# Designing an antibody Fv against putative paraquat-inducible protein A

The target is putative paraquat-inducible protein A from Sphingomonadaceae, possibly a single domain of it: MSFPNETLDAAHRHSANHKAELERSEVCGCFFCEKAFAVKDIAEWVDDESGTALCPRCGVDAVIGSASGFPVADAKFIGAMRERWFN

The starting Fv, numbered sequentially along each chain: VH: QVQLQQSGPELEKPGASVKISCKASGYLVPLLMLNWVKQSHGKSLEWIGLILPLVDMTSYNQKFRGKATLTVDKSSSTAYMDLLSLTSEDSAVYFCARGFFKSPKKQYWGSGTPVTVSS VL: DIELTQSPAIMSASPGEKVTMTCSASSSVLLVHWYQQKSGTSPKRWIYDTSNLASGVPGRFSGSGSGNSYSLTISSVEAEDDATYYCQQGRISRPTFGSGTKVEIK

Modelled complex:
């Protein structure tokens, strides 16, 4: 199953300045290392306008929370995000 | 304040090896992501590779496989790059840099390590 | 790898002039970043995600573009803008940098 580029671009907009959204999220996913975790596991934040998480597993600011409405724990979705944004 | 302190200038003969250090200061956690970049005199920047110490992962530009090796000593918060089998084409300034991929307002570069390979 | 070609390679400008430099990609990319580098120093992130100014960058700088073609504009150059400017594409696995545009202020 593939995802439209428009969907992957929309999801990307939820990967920064997102602290409040992550705090409402049941699960977070990283589209660099493809790991899932809880918001409580996030140890470091970039001090920007609204806070940007660093992935607690790899240290890359590529985190999206489930409160965004995207399937952040779905391996195919996260893999497609990795492919579009890092390869 | 976060700083990346690099080792000083190197002058080497062809065929030698050199080890460049990049020490993070002001960090309480291990180095997260660290990039290495080459700049030959009067030329553009070339990405060499990166290291992610938390997951013990390295990724190299194909052009630098076999030339550069990236390591980290977590106990001293020091990253290293080894350059092997030096030629005059390796003469350049080498930078380490740490930046946030999506949140670029805070990006830190080392001061650079000049390497000169005599002919 | 995606090659980035910057034009012009060298330009001169007088204080107050508007200057525009370009960055052309060999394949379509999603965005570019721009760096300013003064002689003898490290590069500094100047514009990120195509159009956003990094911390401390004066408002006279702007960035634009999409696909294969990107530009950096200085609306009214000042002496402190004398530097080389590089574009960059890619993020973590295969970033590449442009050939550079050297701006000389008369």
């Amino acid at each position: 199953m593939s995802f439209p580029n428009e969907t992957l671009d929309a999801a990307h907009r939820h990967s920064a300045n997102h602290k409040a959204e992550l705090e409402r999220s049941e699960v977070c996913g990283c589209f660099f290392c493809e790991k899932a975790f809880a918001v409580k596991d996030i140890a470091e934040w970039v001090d920007d306008e609204s806070g940007t998480a660093l992935c607690p597993r790899c240290g890359v600011d590529a985190v999206i929370g489930s409160a965004s409405g995207f399937p952040v724990a779905d391996a195919k979705f996260i893999g497609a995000m990795r492919e579009r944004w890092f390869n | 304040q976060v700083q990346l302190q690099q080792s000083g200038p190197e002058l080497e003969k062809p065929g030698a090896s050199v080890k460049i250090s990049c020490k993070a200061s002001g960090y309480l956690v291990p180095l997260l992501m660290l990039n290495w970049v080459k700049q030959s005199h009067g030329k553009s920047l070339e990405w060499i590779g990166l290291i992610l110490p938390l997951v013990d992962m390295t990724s190299y530009n194909q052009k630098f496989r076999g030339k550069a090796t990236l390591t980290v000593d977590k106990s001293s918060s020091t990253a290293y790059m080894d350059l092997l089998s030096l030629t005059s084409e390796d003469s350049a300034v080498y930078f380490c840099a740490r930046g946030f991929f999506k949140s670029p307002k805070k990006q830190y570069w080392g001061s650079g390590t000049p390497v000169t390979v005599s002919s | 790898d995606i090659e980035l070609t910057q034009s012009p390679a060298i330009m001169s400008a007088s204080p107050g002039e508007k200057v525009t430099m370009t960055c052309s990609a060999s394949s379509s990319v999603l965005l570019v970043h721009w760096y300013q580098q003064k002689s003898g120093t490290s590069p500094k992130r100047w514009i990120y995600d195509t159009s956003n100014l990094a911390s401390g960058v004066p408002g006279r700088f702007s960035g634009s573009g999409s696909g294969n073609s990107y530009s950096l504009t200085i609306s009214s150059v000042e002496a402190e803008d004398d530097a080389t400017y590089y574009c960059q594409q890619g993020r973590i696995s295969r970033p590449t940098f442009g050939s550079g545009t050297k701006v000389e202020i008369k």

All structures and binding effects here are predicted by computation; none is measured in a laboratory.

## The VH and VL sides of the interface

What does VH L52R/R98N with VL S93G do? It is predicted to be strongly deleterious, and no reliable pose emerges. In the starting design, VH L52 rests on target F32 and VH R98 forms a salt bridge with target E44. Putting a charge against that aromatic ring while removing an ion pair may explain the loss.

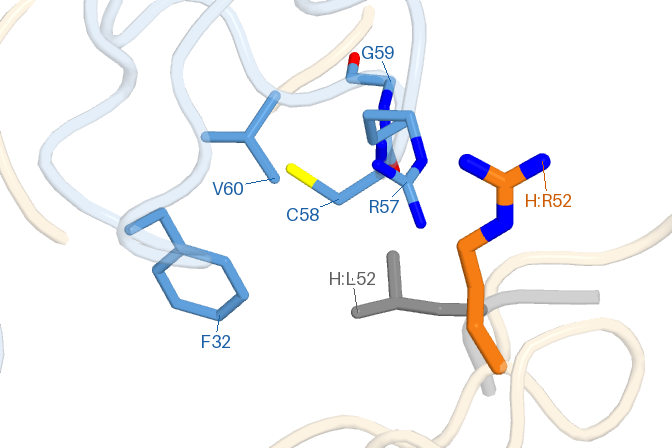
VH L52R near target F32, C58 and V60, with the old side chain gray, the new one orange and target residues blue. In every panel, a dashed line is a polar contact in that particular model; the text goes by what most predictions agree on, which may be fewer bonds.

How does VH F100K with VL L30E fare? It is a large predicted loss, with the binding mode unresolved. VH F100 normally lies against target V46 and L54, and VL L30 against target R84 and W85. Charged replacements probably suit these packing sites poorly, even with an arginine near the glutamate.

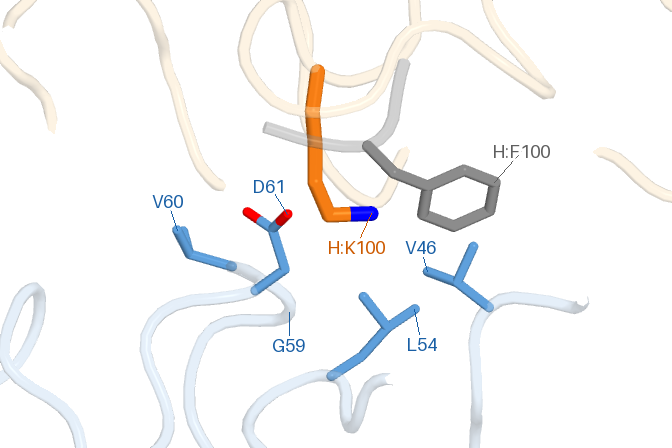
VH F100K beside target V46, L54 and D61.

What about VL L30Y/I92D? This variant is computed to be unfavorable and cannot be placed with confidence. VL I92 in CDR-L3 sits among target F32, V60 and F86, a nonpolar patch where burying aspartate is likely costly.

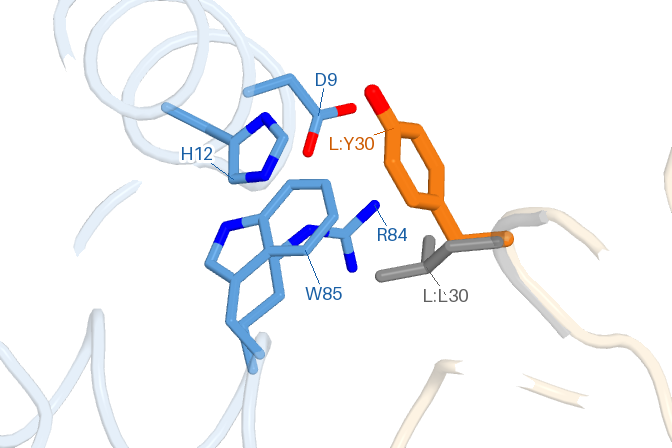
VL L30Y, overlaid on the earlier pose, near target R84 and W85.

What follows from VH L32H with VL R91Y? The pair is predicted to be damaging. VH L32 only grazes the target, while VL R91 leans on target F86. Tyrosine could in principle pack there too, and without a dependable pose the cause stays open.

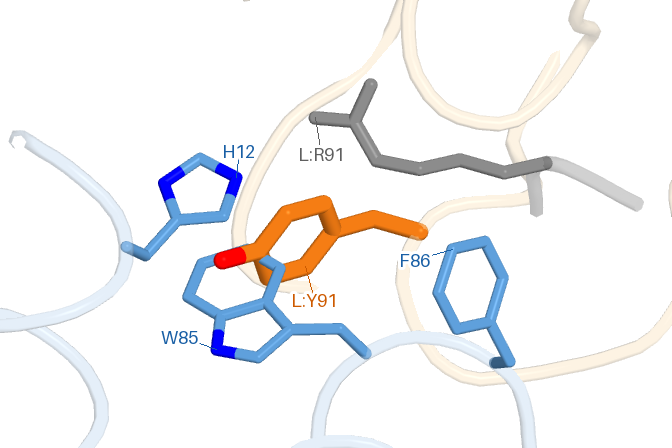
VL R91Y, overlaid on the earlier pose, near target H12, W85 and F86.

How do the aromatic edits VH F100Y/S103Y and VL L30F perform? They give a predicted loss and an uncertain pose. The small VH S103 fits against target V46 and hydrogen-bonds to target D48 and, through its backbone, D61. A ring may crowd that spot, though the other edits could contribute.

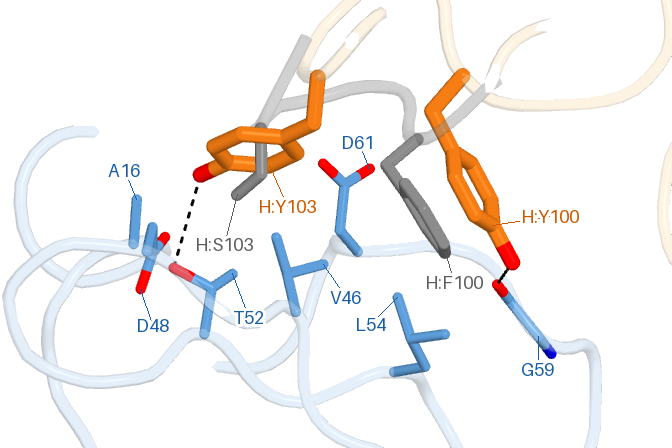
VH F100Y/S103Y among target V46, D48, L54 and D61.

## Around the VH loops

What is the effect of VH L52M/K102H? It is predicted to be neutral, so the starting design remains the current lead. Methionine keeps the contact with target F32 and adds C58. Histidine trades the lysine's contacts with target H12 and D61 for F86, and the VH R98 salt bridge disappears. Gains and losses appear to cancel.

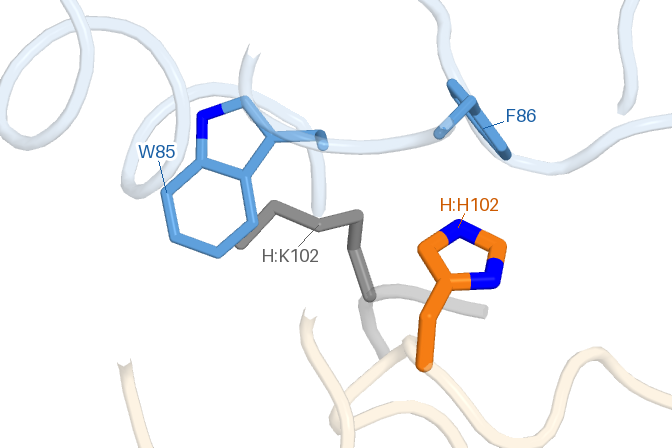
VH K102H near target W85 and F86, with the old binder overlaid on the new pose.

What happens with VH V55P/F100L? The variant is computed to be unfavorable, with no trustworthy pose. VH V55 touches target C58, and proline may distort CDR-H2 there. Leucine also offers less surface than VH F100 to target V46 and L54.

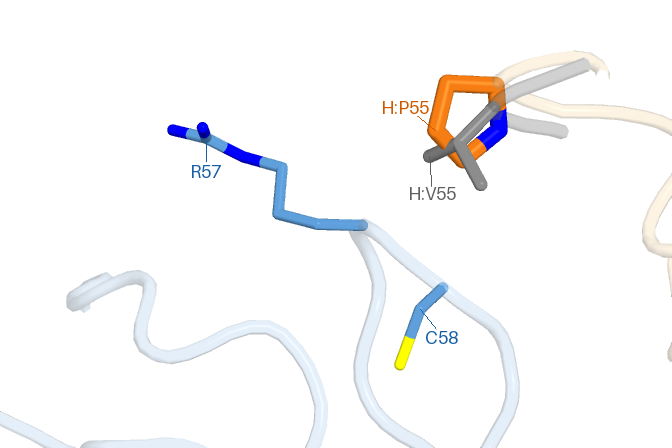
VH V55P, overlaid on the earlier pose, beside target R57 and C58.

And VH V55I/S103R? These edits are predicted to be tolerated, without a gain, and are not kept. Isoleucine preserves the nonpolar contact with target C58. Arginine gives up the serine's hydrogen bonds and reaches target A16, suggesting that a long, flexible side chain can find room here.

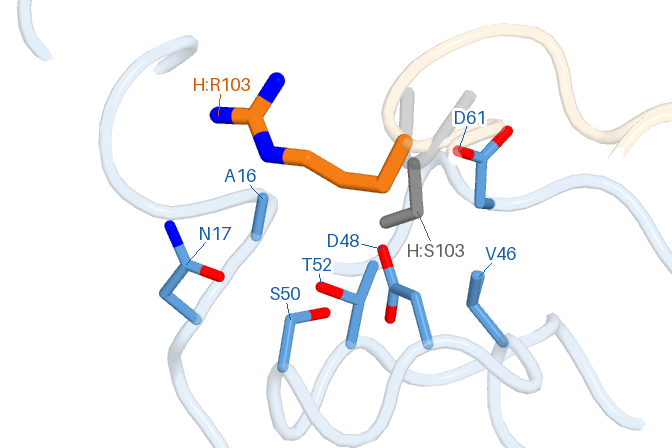
VH S103R with target A16, V46, D48 and D61.

How does VH L54Y/V55G with VL S93P compare? It is predicted to be severely damaging, and its placement is unclear. VH L54 and V55 both cover target C58. A bulky ring beside a glycine may undo that fit, while proline could separately strain CDR-L3.

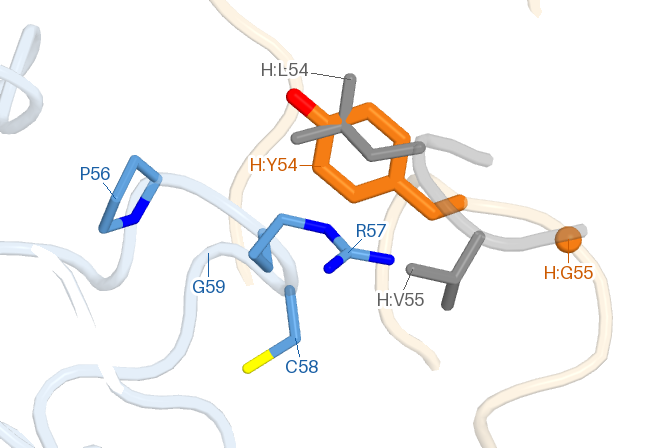
VH L54Y/V55G beside target P56, R57, C58 and G59.

What does VH K102F/K106H change? It is predicted to be beneficial and becomes the current lead. VH K102 contacted target H12 and D61; phenylalanine nestles among target H12, S15, F31, A62 and F86. This largely aromatic pocket plausibly prefers a ring to a charge, although the edit is not tested alone. VH H106 makes no lasting contact, and the gain comes despite losing the VH R98 salt bridge.

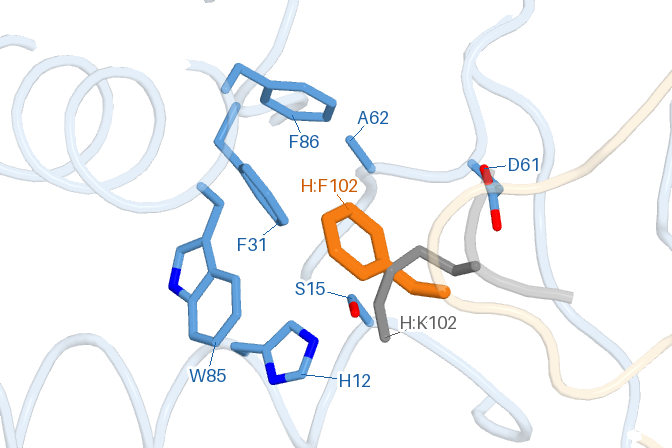
VH K102F among target H12, S15, F31, A62 and F86.

On this background, what does VH L54Y/F101L do? It is computed to be highly unfavorable. The Fv shifts, and tyrosine merely brushes target R57 where leucine covered R57 and C58. VH L101 loses the phenylalanine's hold on target V60 and F86, and VH F102 parts from target H12. Shape seems to matter as well as nonpolar character.

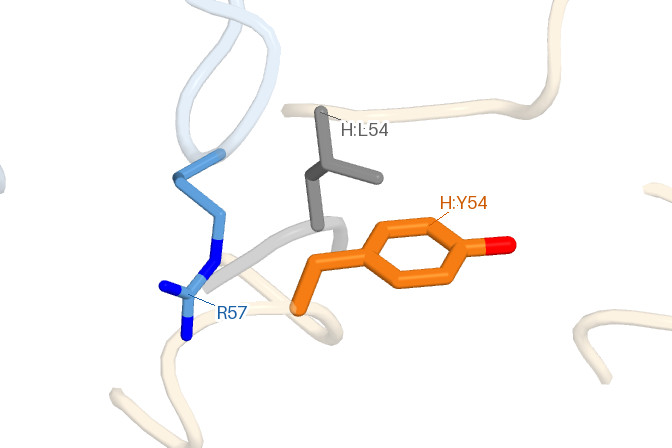
VH L54Y near target R57, with the old binder overlaid on the new pose.

What comes of VH L52Y/S103K? The result is a large predicted loss with no convincing pose. In the current lead, VH L52 is seated on target F32 and V60, while VH S103 scarcely reaches target D61. Tyrosine may be too broad for a site that accepts leucine and methionine, but the lysine cannot be excluded.

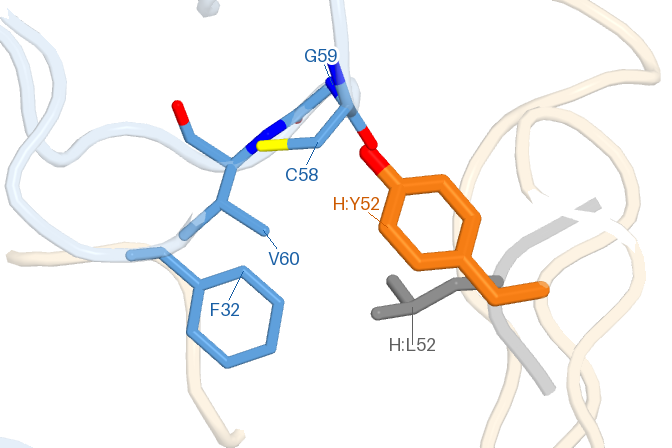
VH L52Y, overlaid on the earlier pose, near target F32 and V60.

How does VH L54N/F101I fare? It is predicted to be deleterious. Asparagine retains contact with target C58 but not R57. Isoleucine only skims target D61, giving up V60 and F86. As with leucine, an aliphatic side chain at VH 101 seems unable to replace the ring.

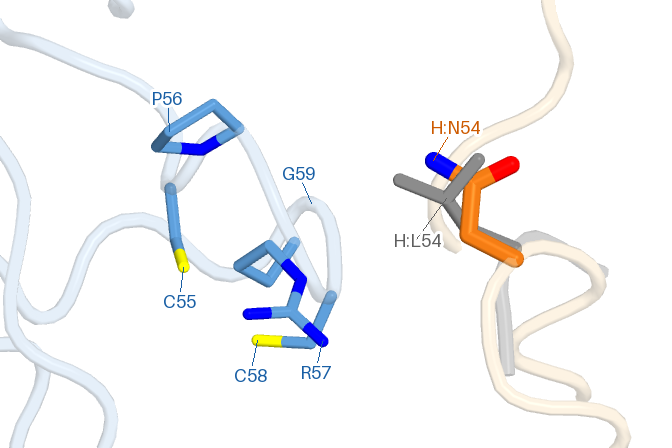
VH L54N beside target P56, R57 and C58.

What about VH F100K with VL D49N? The pair is computed to be strongly unfavorable, and no pose is well supported. In the current lead, VH F100 has no stable target contact and VL D49 hardly meets target H12, so the contacts do not explain the loss.

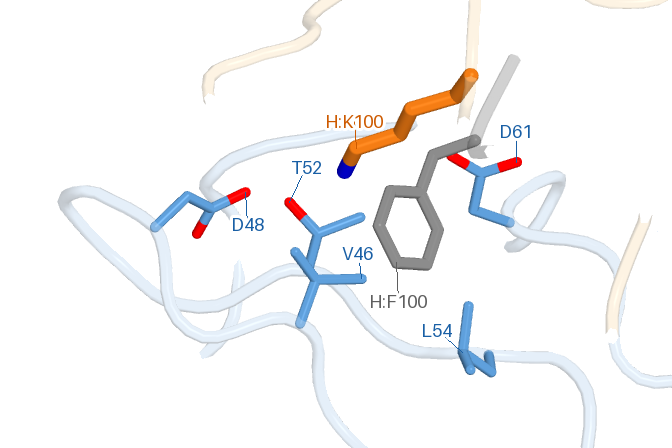
VH F100K near target V46, D48, L54 and D61.

What is the effect of VH L31T/L54R/S103V? It is predicted to be advantageous, and all three edits enter the current lead. VH T31 hydrogen-bonds to target E44, where leucine had no consistent partner. VH R54 keeps the packing against target R57 and C58, adding a salt bridge to E44 and hydrogen bonds to the backbone of C55 and P56. VH V103 settles against target T52 and D61, with a backbone hydrogen bond to the latter.

Nearby, VH K105 and H106 engage target D47. Better pairing with this acidic surface probably helps, though no single edit can take the credit.

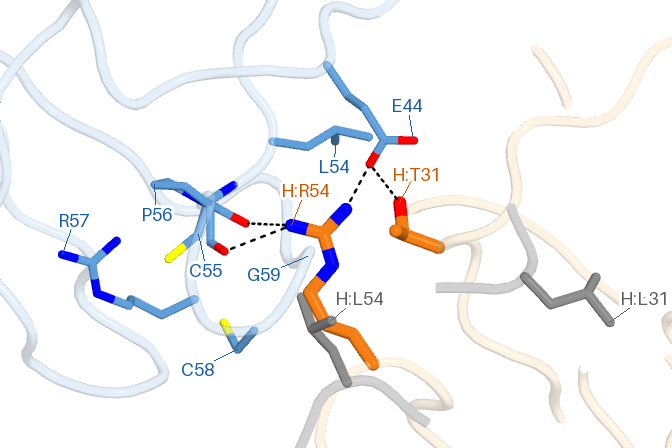
VH L31T/L54R with target E44, C55, P56, R57 and C58.

## CDR-L3 alongside CDR-H3

What does VL I92F/S93Q do? It brings a predicted gain and becomes the current lead. Phenylalanine keeps the isoleucine's contact with target F86 and adds F32. Glutamine lies against target N87, whereas serine only grazed F86. Both new residues form backbone-to-backbone hydrogen bonds with target N87. Together they appear to secure the target's C-terminal end, although VH T31 loses its hydrogen bond to target E44.

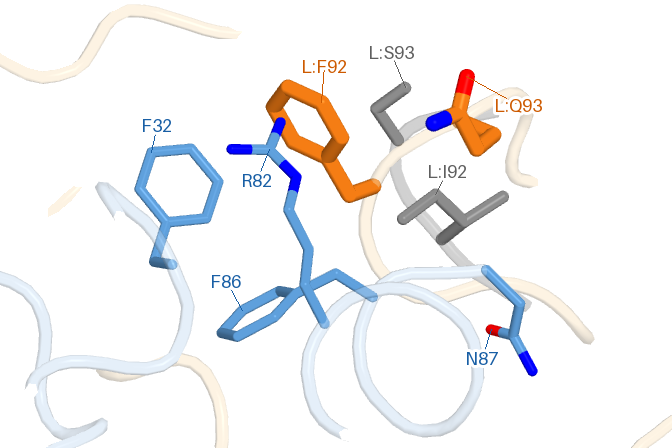
VL I92F/S93Q near target F32, F86 and N87, with the old binder overlaid on the new pose.

How does VH K105D with VL T50A/F92G compare? It is predicted to be damaging. Glycine gives up the packing on target F32 and F86, and VL 92 and 93 lose their backbone bonds to target N87. VH K105 lay along target D47 and D48, which probably repel the new aspartate. VL 50 makes no persistent contact in either form.

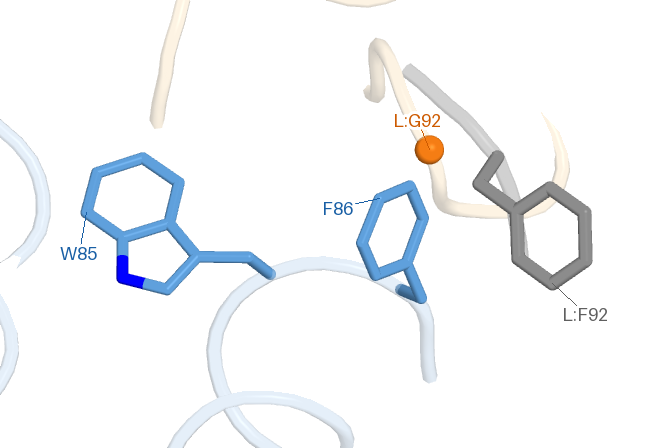
VL F92G near target W85 and F86, with the old binder overlaid on the new pose.

What happens with VH V29I/F102R and VL F92Y? The variant is predicted to be strongly deleterious. The Fv moves, and none of the edited residues holds a steady contact. VH V29 was peripheral, but VH F102 filled the pocket lined by target H12, F31, W85 and F86, where arginine is likely a poorer fit. The added hydroxyl at VL 92 may also disturb packing against target F32 and F86.

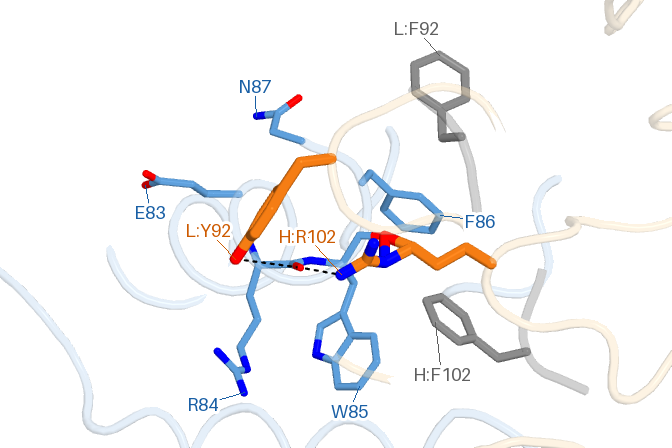
VH F102R and VL F92Y near target W85, F86 and N87, with the old binder overlaid on the new pose.

## The whole interface

The best design carries VH L31T/L54R/K102F/S103V/K106H and VL I92F/S93Q. It is a large predicted gain over the start, and its interface is modelled with confidence.

Its sequence: VH: QVQLQQSGPELEKPGASVKISCKASGYLVPTLMLNWVKQSHGKSLEWIGLILPRVDMTSYNQKFRGKATLTVDKSSSTAYMDLLSLTSEDSAVYFCARGFFFVPKHQYWGSGTPVTVSS VL: DIELTQSPAIMSASPGEKVTMTCSASSSVLLVHWYQQKSGTSPKRWIYDTSNLASGVPGRFSGSGSGNSYSLTISSVEAEDDATYYCQQGRFQRPTFGSGTKVEIK

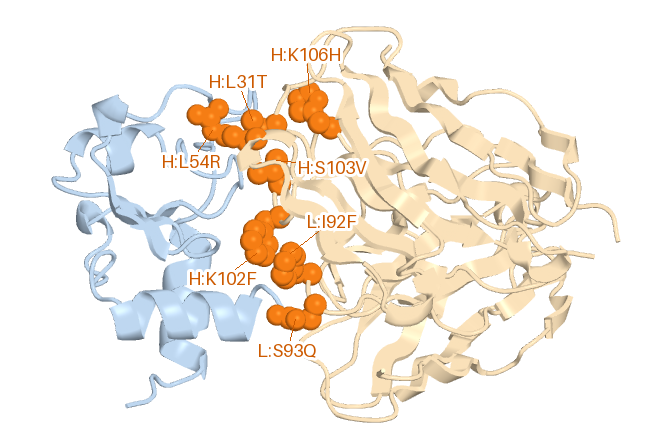
The final complex, with the target pale blue, the binder pale orange and side chains that differ from the start as orange spheres.

The predictions favor an aromatic core in CDR-H3: VH F100 on target V46 and L54, VH F101 on target V60 and F86, and VH F102 in the pocket around target H12, F31 and F86. Nonpolar side chains surround it, with VH L52, VH M57 and VL F92 on target F32, VH V55 on target C58, and VL L30 on target R84 and W85.

They also favor polar partners in specific places: arginine at VH 54 for the target backbone at P56, and lysine at VH 105 beside target D47 and D48. Backbone hydrogen bonds tie CDR-H3 to target D61 and CDR-L3 to target N87, where the compact VH V103 and the polar VL Q93, respectively, add packing.

Because the edits come in groups, the cautions are inferences. The predictions disfavor charge at VH 100, a return to charge at VH 102, aliphatic replacements at VH 101, tyrosine at VH 52 or 54, glycine or proline at VH 55, aspartate or glycine at VL 92, and an acidic residue facing target D47 and D48.